A binder for the ubiquinone biosynthesis protein COQ4 from Bacteroidota faces a mixed surface. It must cover greasy helical patches while compensating nearby charged and polar groups for the water they lose.

Target: MYKRIIDLRSRLLVYLTHHLALPVLRIIRKPQVFPYSKKQLLHFPPGTLGRDLVEMLEQNEFELLTHYAKHDMKHIILGYPTTDEGEVSLQAFMLGNRHLSFPVISTILYGIATMPEYWKAFYKAYRRGRKSATISHWQWFEIVHQPTHLLRQNLQNK

Starting 63-residue minibinder: QSLEELLRRRGPGFVYRFARKLLEDIDRGDPDAARRDLAELAREGDAEEVFQVVLYAFSMAFD

Structure prediction before any mutation:
Amino acid sequence: MYKRIIDLRSRLLVYLTHHLALPVLRIIRKPQVFPYSKKQLLHFPPGTLGRDLVEMLEQNEFELLTHYAKHDMKHIILGYPTTDEGEVSLQAFMLGNRHLSFPVISTILYGIATMPEYWKAFYKAYRRGRKSATISHWQWFEIVHQPTHLLRQNLQNK
Amino acid sequence: QSLEELLRRRGPGFVYRFARKLLEDIDRGDPDAARRDLAELAREGDAEEVFQVVLYAFSMAFD
Repeated sequence: MYKRIIDLRSRLLVYLTHHLALPVLRIIRKPQVFPYSKKQLLHFPPGTLGRDLVEMLEQNEFELLTHYAKHDMKHIILGYPTTDEGEVSLQAFMLGNRHLSFPVISTILYGIATMPEYWKAFYKAYRRGRKSATISHWQWFEIVHQPTHLLRQNLQNK
Repeated sequence: QSLEELLRRRGPGFVYRFARKLLEDIDRGDPDAARRDLAELAREGDAEEVFQVVLYAFSMAFD
């Protein structure tokens, strides 16, 4: 009985992957393109968000995502690692930070169900988001020139 | 990182890295490459891994 529910869940998820998720991912790119290349960012002063971004990309062997750079910058400013559990923590922060969306909710629910060893970290990230300034309205492509530590200070609600 | 290398190096953070590979393909303007990457992963029969990869790709894309 319980095993049949898990089986149905798995079949539904595979179906949704092939018929909904992939077509949506193909056509959804943010209209704003990040205006700097990795080469340009390497010339930013040490300690700026732009310099920290390119160092993270190089360290992980990542390409720069020109339509999705804001996500990478959130990892840097918030300090959550680019790992499976770090992504859930980032989304938990965003939920507390008053950003409610289907991807945020479903990622958190997935993390709760599959990573019980990180529940405390997820809750701590949520609480931190509640205590922080709302970041969704930041001028993400302009703040790349600012020191990362100052941006992190701006998270404190003053 | 090539698809072959990514699939060979399974370990901690694999799902995040695969999801990022999908977004790199889409960002470059090659969503058919992303579809082929997922098809290759799905050939191994792990539906939960495919779901998690797509979920993470959505979370990164709709940020």

Every structure and binding outcome here is computed, not measured. Each mutant is built on and compared with the baseline, the best design so far. Substituted residues belong to the binder and their contact partners to the target; other binder residues are marked as such.

## Mutant 1

Problem: F14 grazes D84, while Y16 nestles against target F62, T82, T83 and E87. Would you keep F14→Y/Y16→N or drop it?

Solution: Drop it; predicted binding suffers greatly. N16 hydrogen-bonds to E87 but leaves target F62 and T83, while Y14 stays peripheral. Lost ring packing is a plausible cause, though neither substitution is isolated.

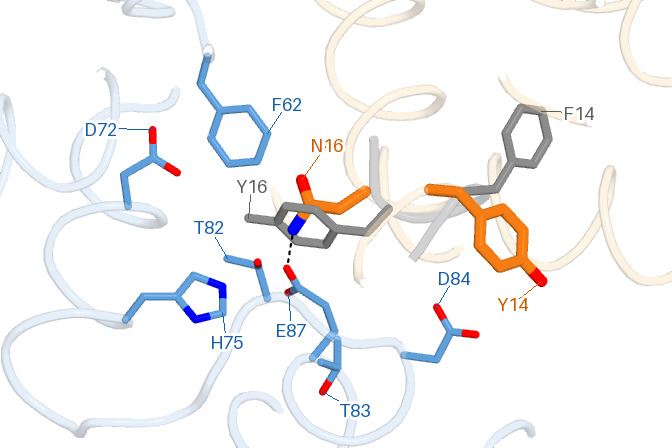
F14→Y/Y16→N near target F62, D84 and E87, with old side chains gray, new ones orange and target residues blue. Only one of the repeated predictions is pictured each time, with dashes for its possible hydrogen bonds; the text counts only contacts that most of the models share.

## Mutant 2

Problem: R28 forms a salt bridge with E63, G29 skims R29, Q52 meets Y110, and L55 covers S106, T107 and Y110. Any predicted binding penalty from R28→Y/G29→A/Q52→E/L55→Q?

Solution: Yes, a large one. Y28, E52 and Q55 gain hydrogen bonds, but these probably cannot repay the lost salt bridge and leucine packing.

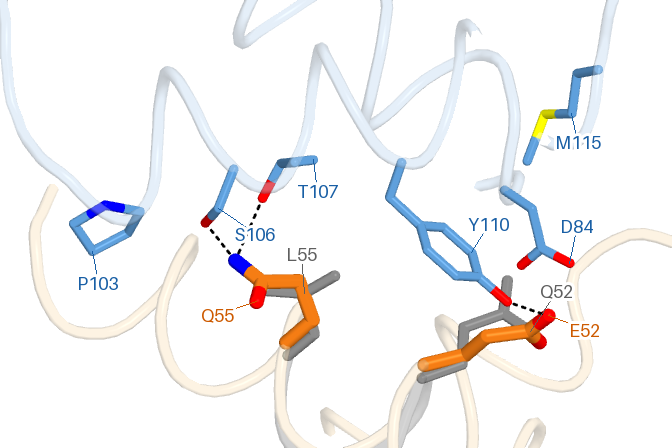
Q52→E/L55→Q beside target S106, T107 and Y110.

## Mutant 3

Problem: R9 brushes E61, and E48 has no lasting partner. Could R9→Q/E48→L cost the binder some grip?

Solution: No, the modelled grip stays about the same, so the baseline stands. Q9 has no steady partner and L48 only grazes Y110, suggesting both are peripheral.

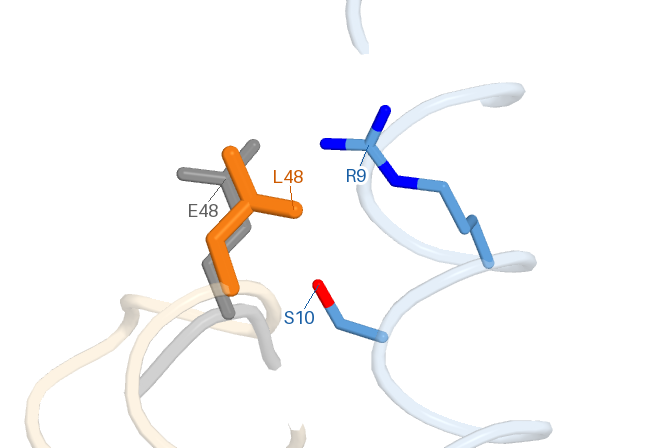
E48→L with target R9 and S10.

## Mutant 4

Problem: D27 hydrogen-bonds to the backbones and side chains of T66 and H67. Predict which way D27→E shifts affinity.

Solution: Downward; predicted affinity drops sharply, and no reliable bound arrangement emerges. The charge is unchanged, so glutamate's extra methylene may overshoot this target loop.

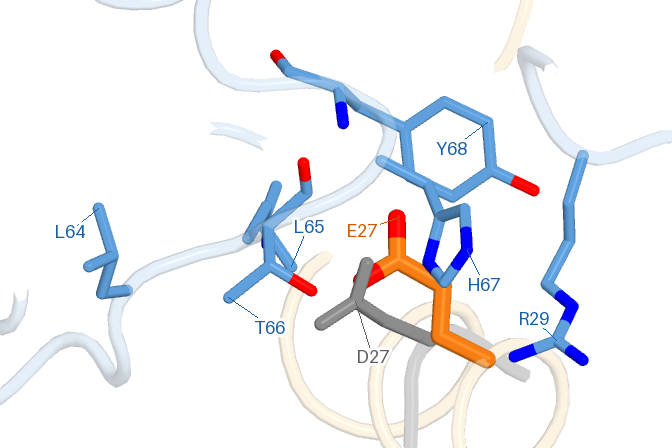
D27→E overlaid on the baseline pose, near target T66, H67 and Y68.

## Mutant 5

Problem: V15 rests on D84, and Y16 on target F62, T82, T83 and E87. Would you keep V15→L/Y16→W?

Solution: Drop it; predicted binding suffers. W16 reaches H75 but loses T83 and a backbone hydrogen bond to D84, which L15 scarcely contacts. The bulkier pair may fit less snugly.

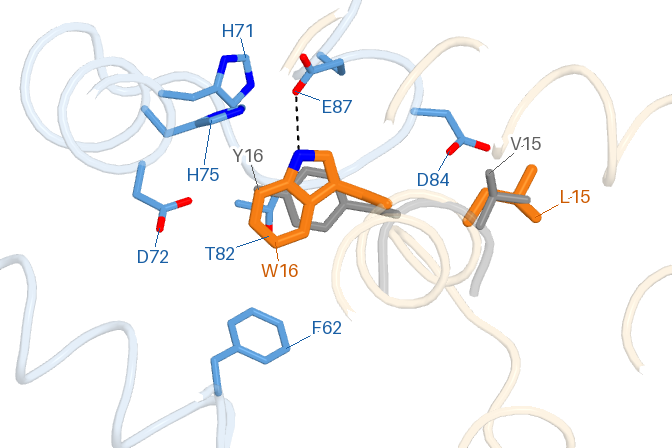
V15→L/Y16→W among target F62, H75, D84 and E87.

## Mutant 6

Problem: V15 touches D84, D27 holds T66 and H67, R35 lies on L22 near positive R26, and binder F62 meets I28 and P103. Any predicted penalty from V15→M/D27→S/R35→E/F62→Y?

Solution: Essentially none, and no bonus, so the baseline stays. S27 forfeits the loop bonds and Y62 loses I28, while M15 adds a backbone bond to D84 and E35 removes a repulsion. These effects may cancel.

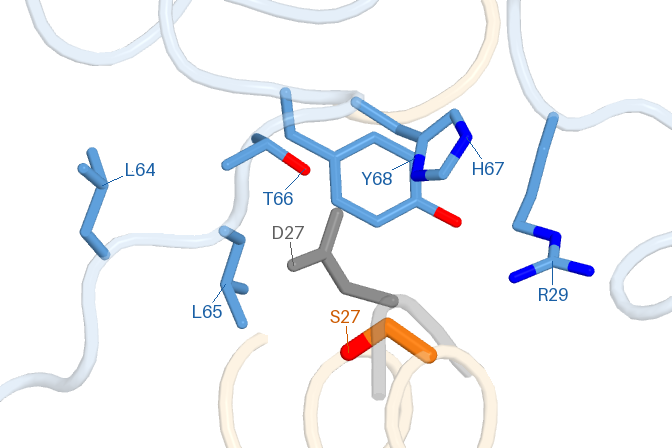
D27→S near target R29, T66 and H67.

## Mutant 7

Problem: D27 bonds to T66 and H67, while F58 covers A21, V24 and L25. Could D27→L/F58→I cost some grip?

Solution: Yes, the predicted grip loosens greatly, leaving no trustworthy complex. Leucine's side chain cannot hydrogen-bond and isoleucine offers less surface than phenylalanine; either could contribute.

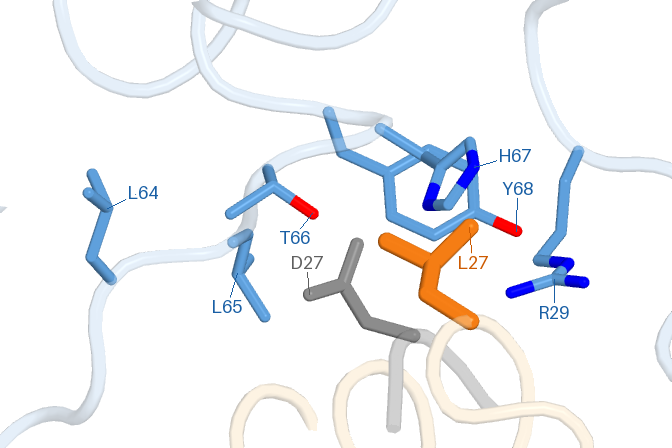
D27→L overlaid on the baseline pose, beside target T66 and H67.

## Mutant 8

Problem: V54, on the binder's fourth helix, touches T17. Which way does V54→Y shift affinity?

Solution: Neither; expected affinity is about level, and valine stays. Y54 reaches A21 and L25, but binder F58 loses A21, so packing seems merely redistributed.

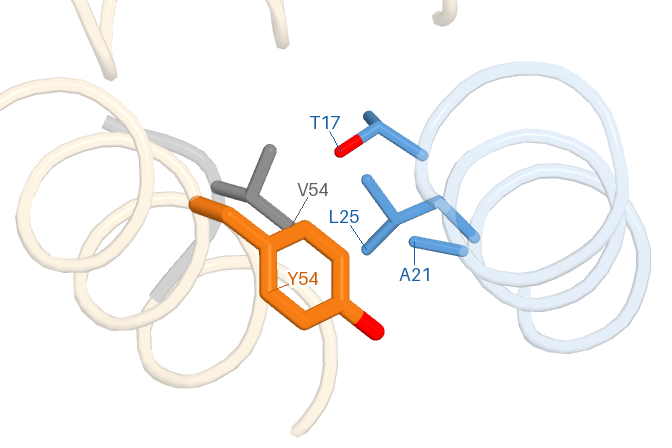
V54→Y with target T17, A21 and L25.

## Mutant 9

Problem: G29 skims R29, while R35, Q52 and A61 touch L22, Y110 and Y68, respectively. Keep or drop G29→Y/R35→L/Q52→I/A61→W?

Solution: Drop it; computed binding suffers badly. No dependable placement emerges, so contacts cannot explain why, although tryptophan might crowd target Y68.

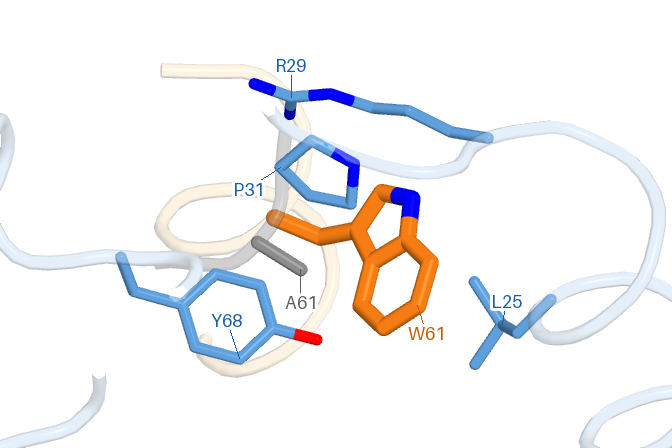
A61→W near target L25, R29 and Y68.

## Mutant 10

Problem: L38 leans on L22, and A57 just reaches L25. Any predicted penalty from L38→A/A57→I?

Solution: Yes, a heavy one. I57 gains packing against L25, but A38 nearly loses L22, and two neighbouring contacts along the binder's fourth helix vanish. Moving bulk between helices may disturb their fit.

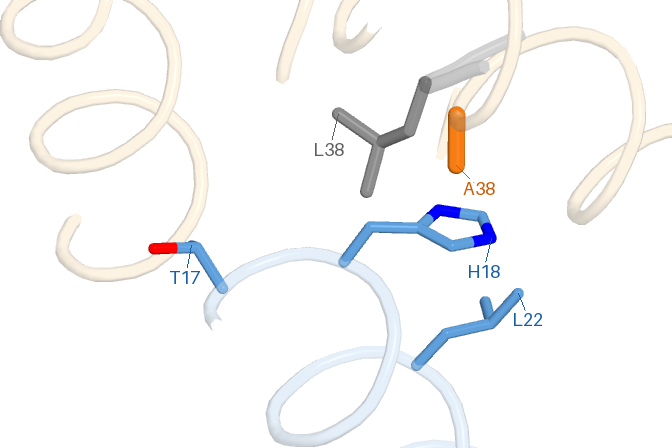
L38→A beside target H18 and L22.

## Mutant 11

Problem: R20 lies along target F62 and L65, bonds to the E63 backbone and pairs with D72. Could R20→H cost some grip?

Solution: Yes, the modelled grip loosens severely, with no convincing bound position. Shorter and mostly neutral, histidine probably cannot replace arginine's reach or salt bridge.

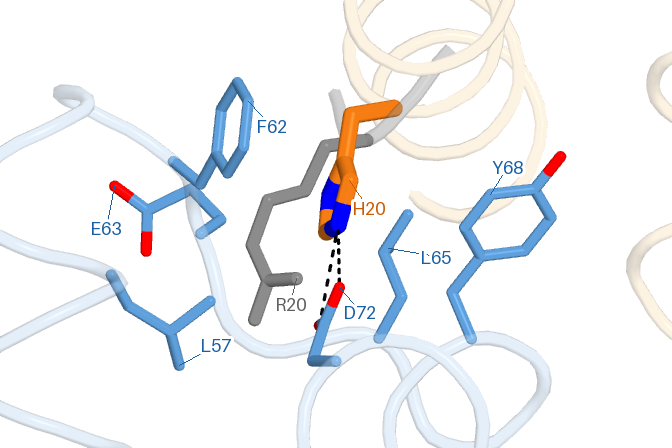
R20→H among target F62, E63, L65 and D72.

## Mutant 12

Problem: Y56 sits against D84, E87 and T107, hydrogen-bonding to the D84 backbone. Predict how Y56→F shifts affinity.

Solution: Upward; predicted affinity rises, making this the baseline. F56 loses that bond but adds V88, while binder L55 and S59 gain hydrogen bonds to T107. Shedding the hydroxyl may let the helix settle better.

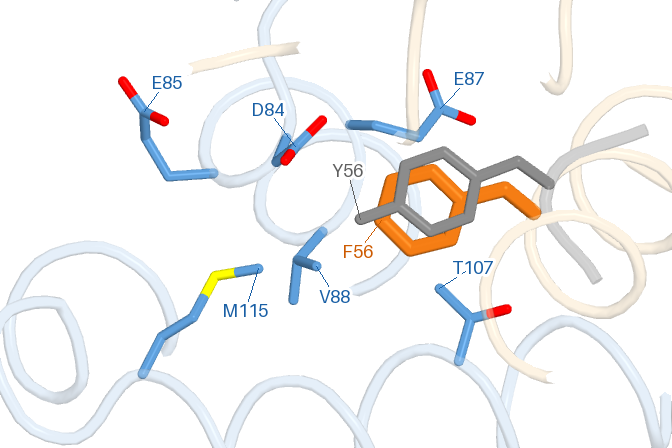
Y56→F with target D84, E87, V88 and T107.

## Mutant 13

Problem: Y16, F56 and M60 all contact E87, among other partners, and D63 engages H71, K74 and Q91. Keep or drop Y16→N/F56→K/M60→Y/D63→H?

Solution: Drop it; predicted binding suffers. K56 pairs with E87 and Y60 reaches Y68, but H63 loses the K74 salt bridge and packing at 16 and 56 shrinks. The losses apparently dominate.

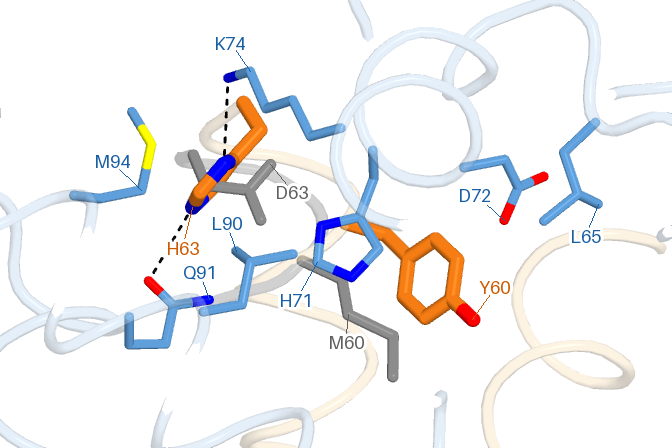
M60→Y/D63→H near target L65, H71, K74 and Q91.

## Mutant 14

Problem: G13 brushes T83 and D84; binder F62 touches I28 and P103, its backbone bonding to H99. Any predicted penalty from G13→S/F62→D?

Solution: None; the prediction is a bonus, and both join the baseline. S13 makes only light contact, while D62 keeps P103 and hydrogen-bonds to H99 and S101. A carboxylate may suit this polar edge, though it is never tried alone.

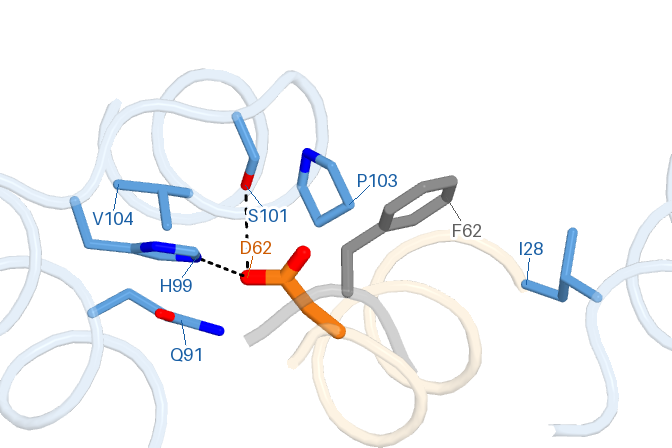
F62→D beside target H99, S101 and P103.

## Mutant 15

Problem: D27 still bonds to T66 and H67. Could D27→N cost some grip?

Solution: No, the computed grip is much as before, and aspartate stays. N27 preserves most of the loop bonds, suggesting that size and polarity matter more than charge.

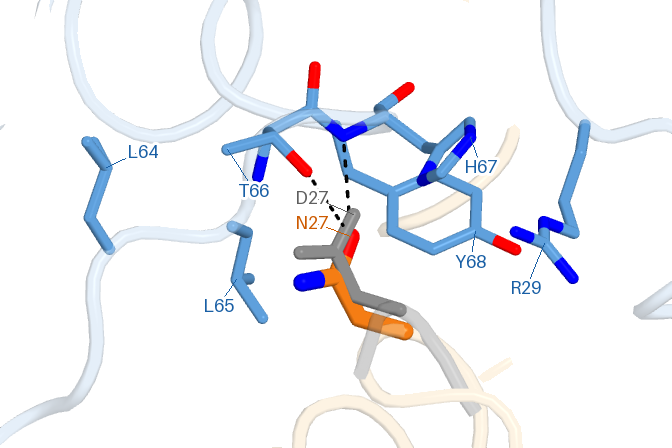
D27→N against target T66, H67 and Y68.

## Mutant 16

Problem: I26 touches L25 and R26, P31 meets R26, A42 grazes V14, and D63 now pairs with K30. Which way does I26→L/P31→E/A42→S/D63→N shift affinity?

Solution: Upward; predicted affinity rises, and all four are kept. L26 adds L22, E31 forms a salt bridge with R26, S42 stays marginal, and N63 trades K30 for Q91 and H99. Charge pairing and packing may both help, but their shares are unknown.

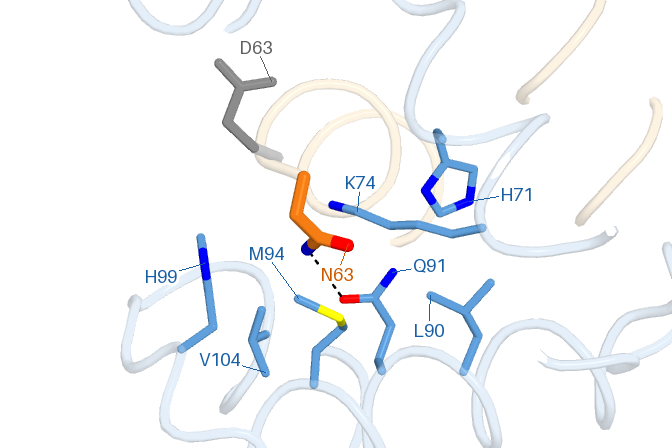
D63→N near target K74, Q91 and H99.

## What this target wants

The best design carries I26→L/P31→E/A42→S/D63→N on top of Y56→F and G13→S/F62→D, and is predicted to bind far better than the start.

Final sequence: QSLEELLRRRGPSFVYRFARKLLEDLDRGDEDAARRDLAELSREGDAEEVFQVVLFAFSMADN

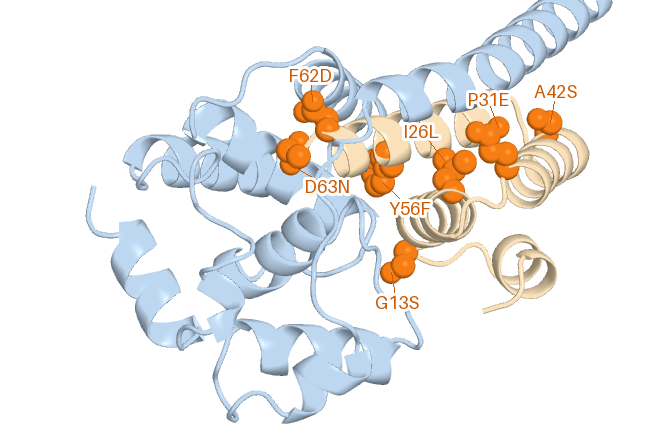
The final complex, with the target pale blue, the binder pale orange and side chains changed from the start as orange spheres.

On the binder's second helix, the predictions favor tyrosine at 16, arginine at 20 reaching target D72, and a short polar residue at 27 facing target T66 and H67. Elsewhere they favor hydrophobic packing from binder L38, L55 and F58, with phenylalanine over tyrosine at 56. Around the edges, they favor combinations placing glutamate at 31 opposite target R26 and small hydrogen-bonding side chains at 62 and 63.

Of these preferences, only those at 20, 27 and 56 rest on single substitutions. The predictions argue against histidine at 20, a longer side chain at 27, and combinations that give up central aromatic or leucine packing for polar contacts.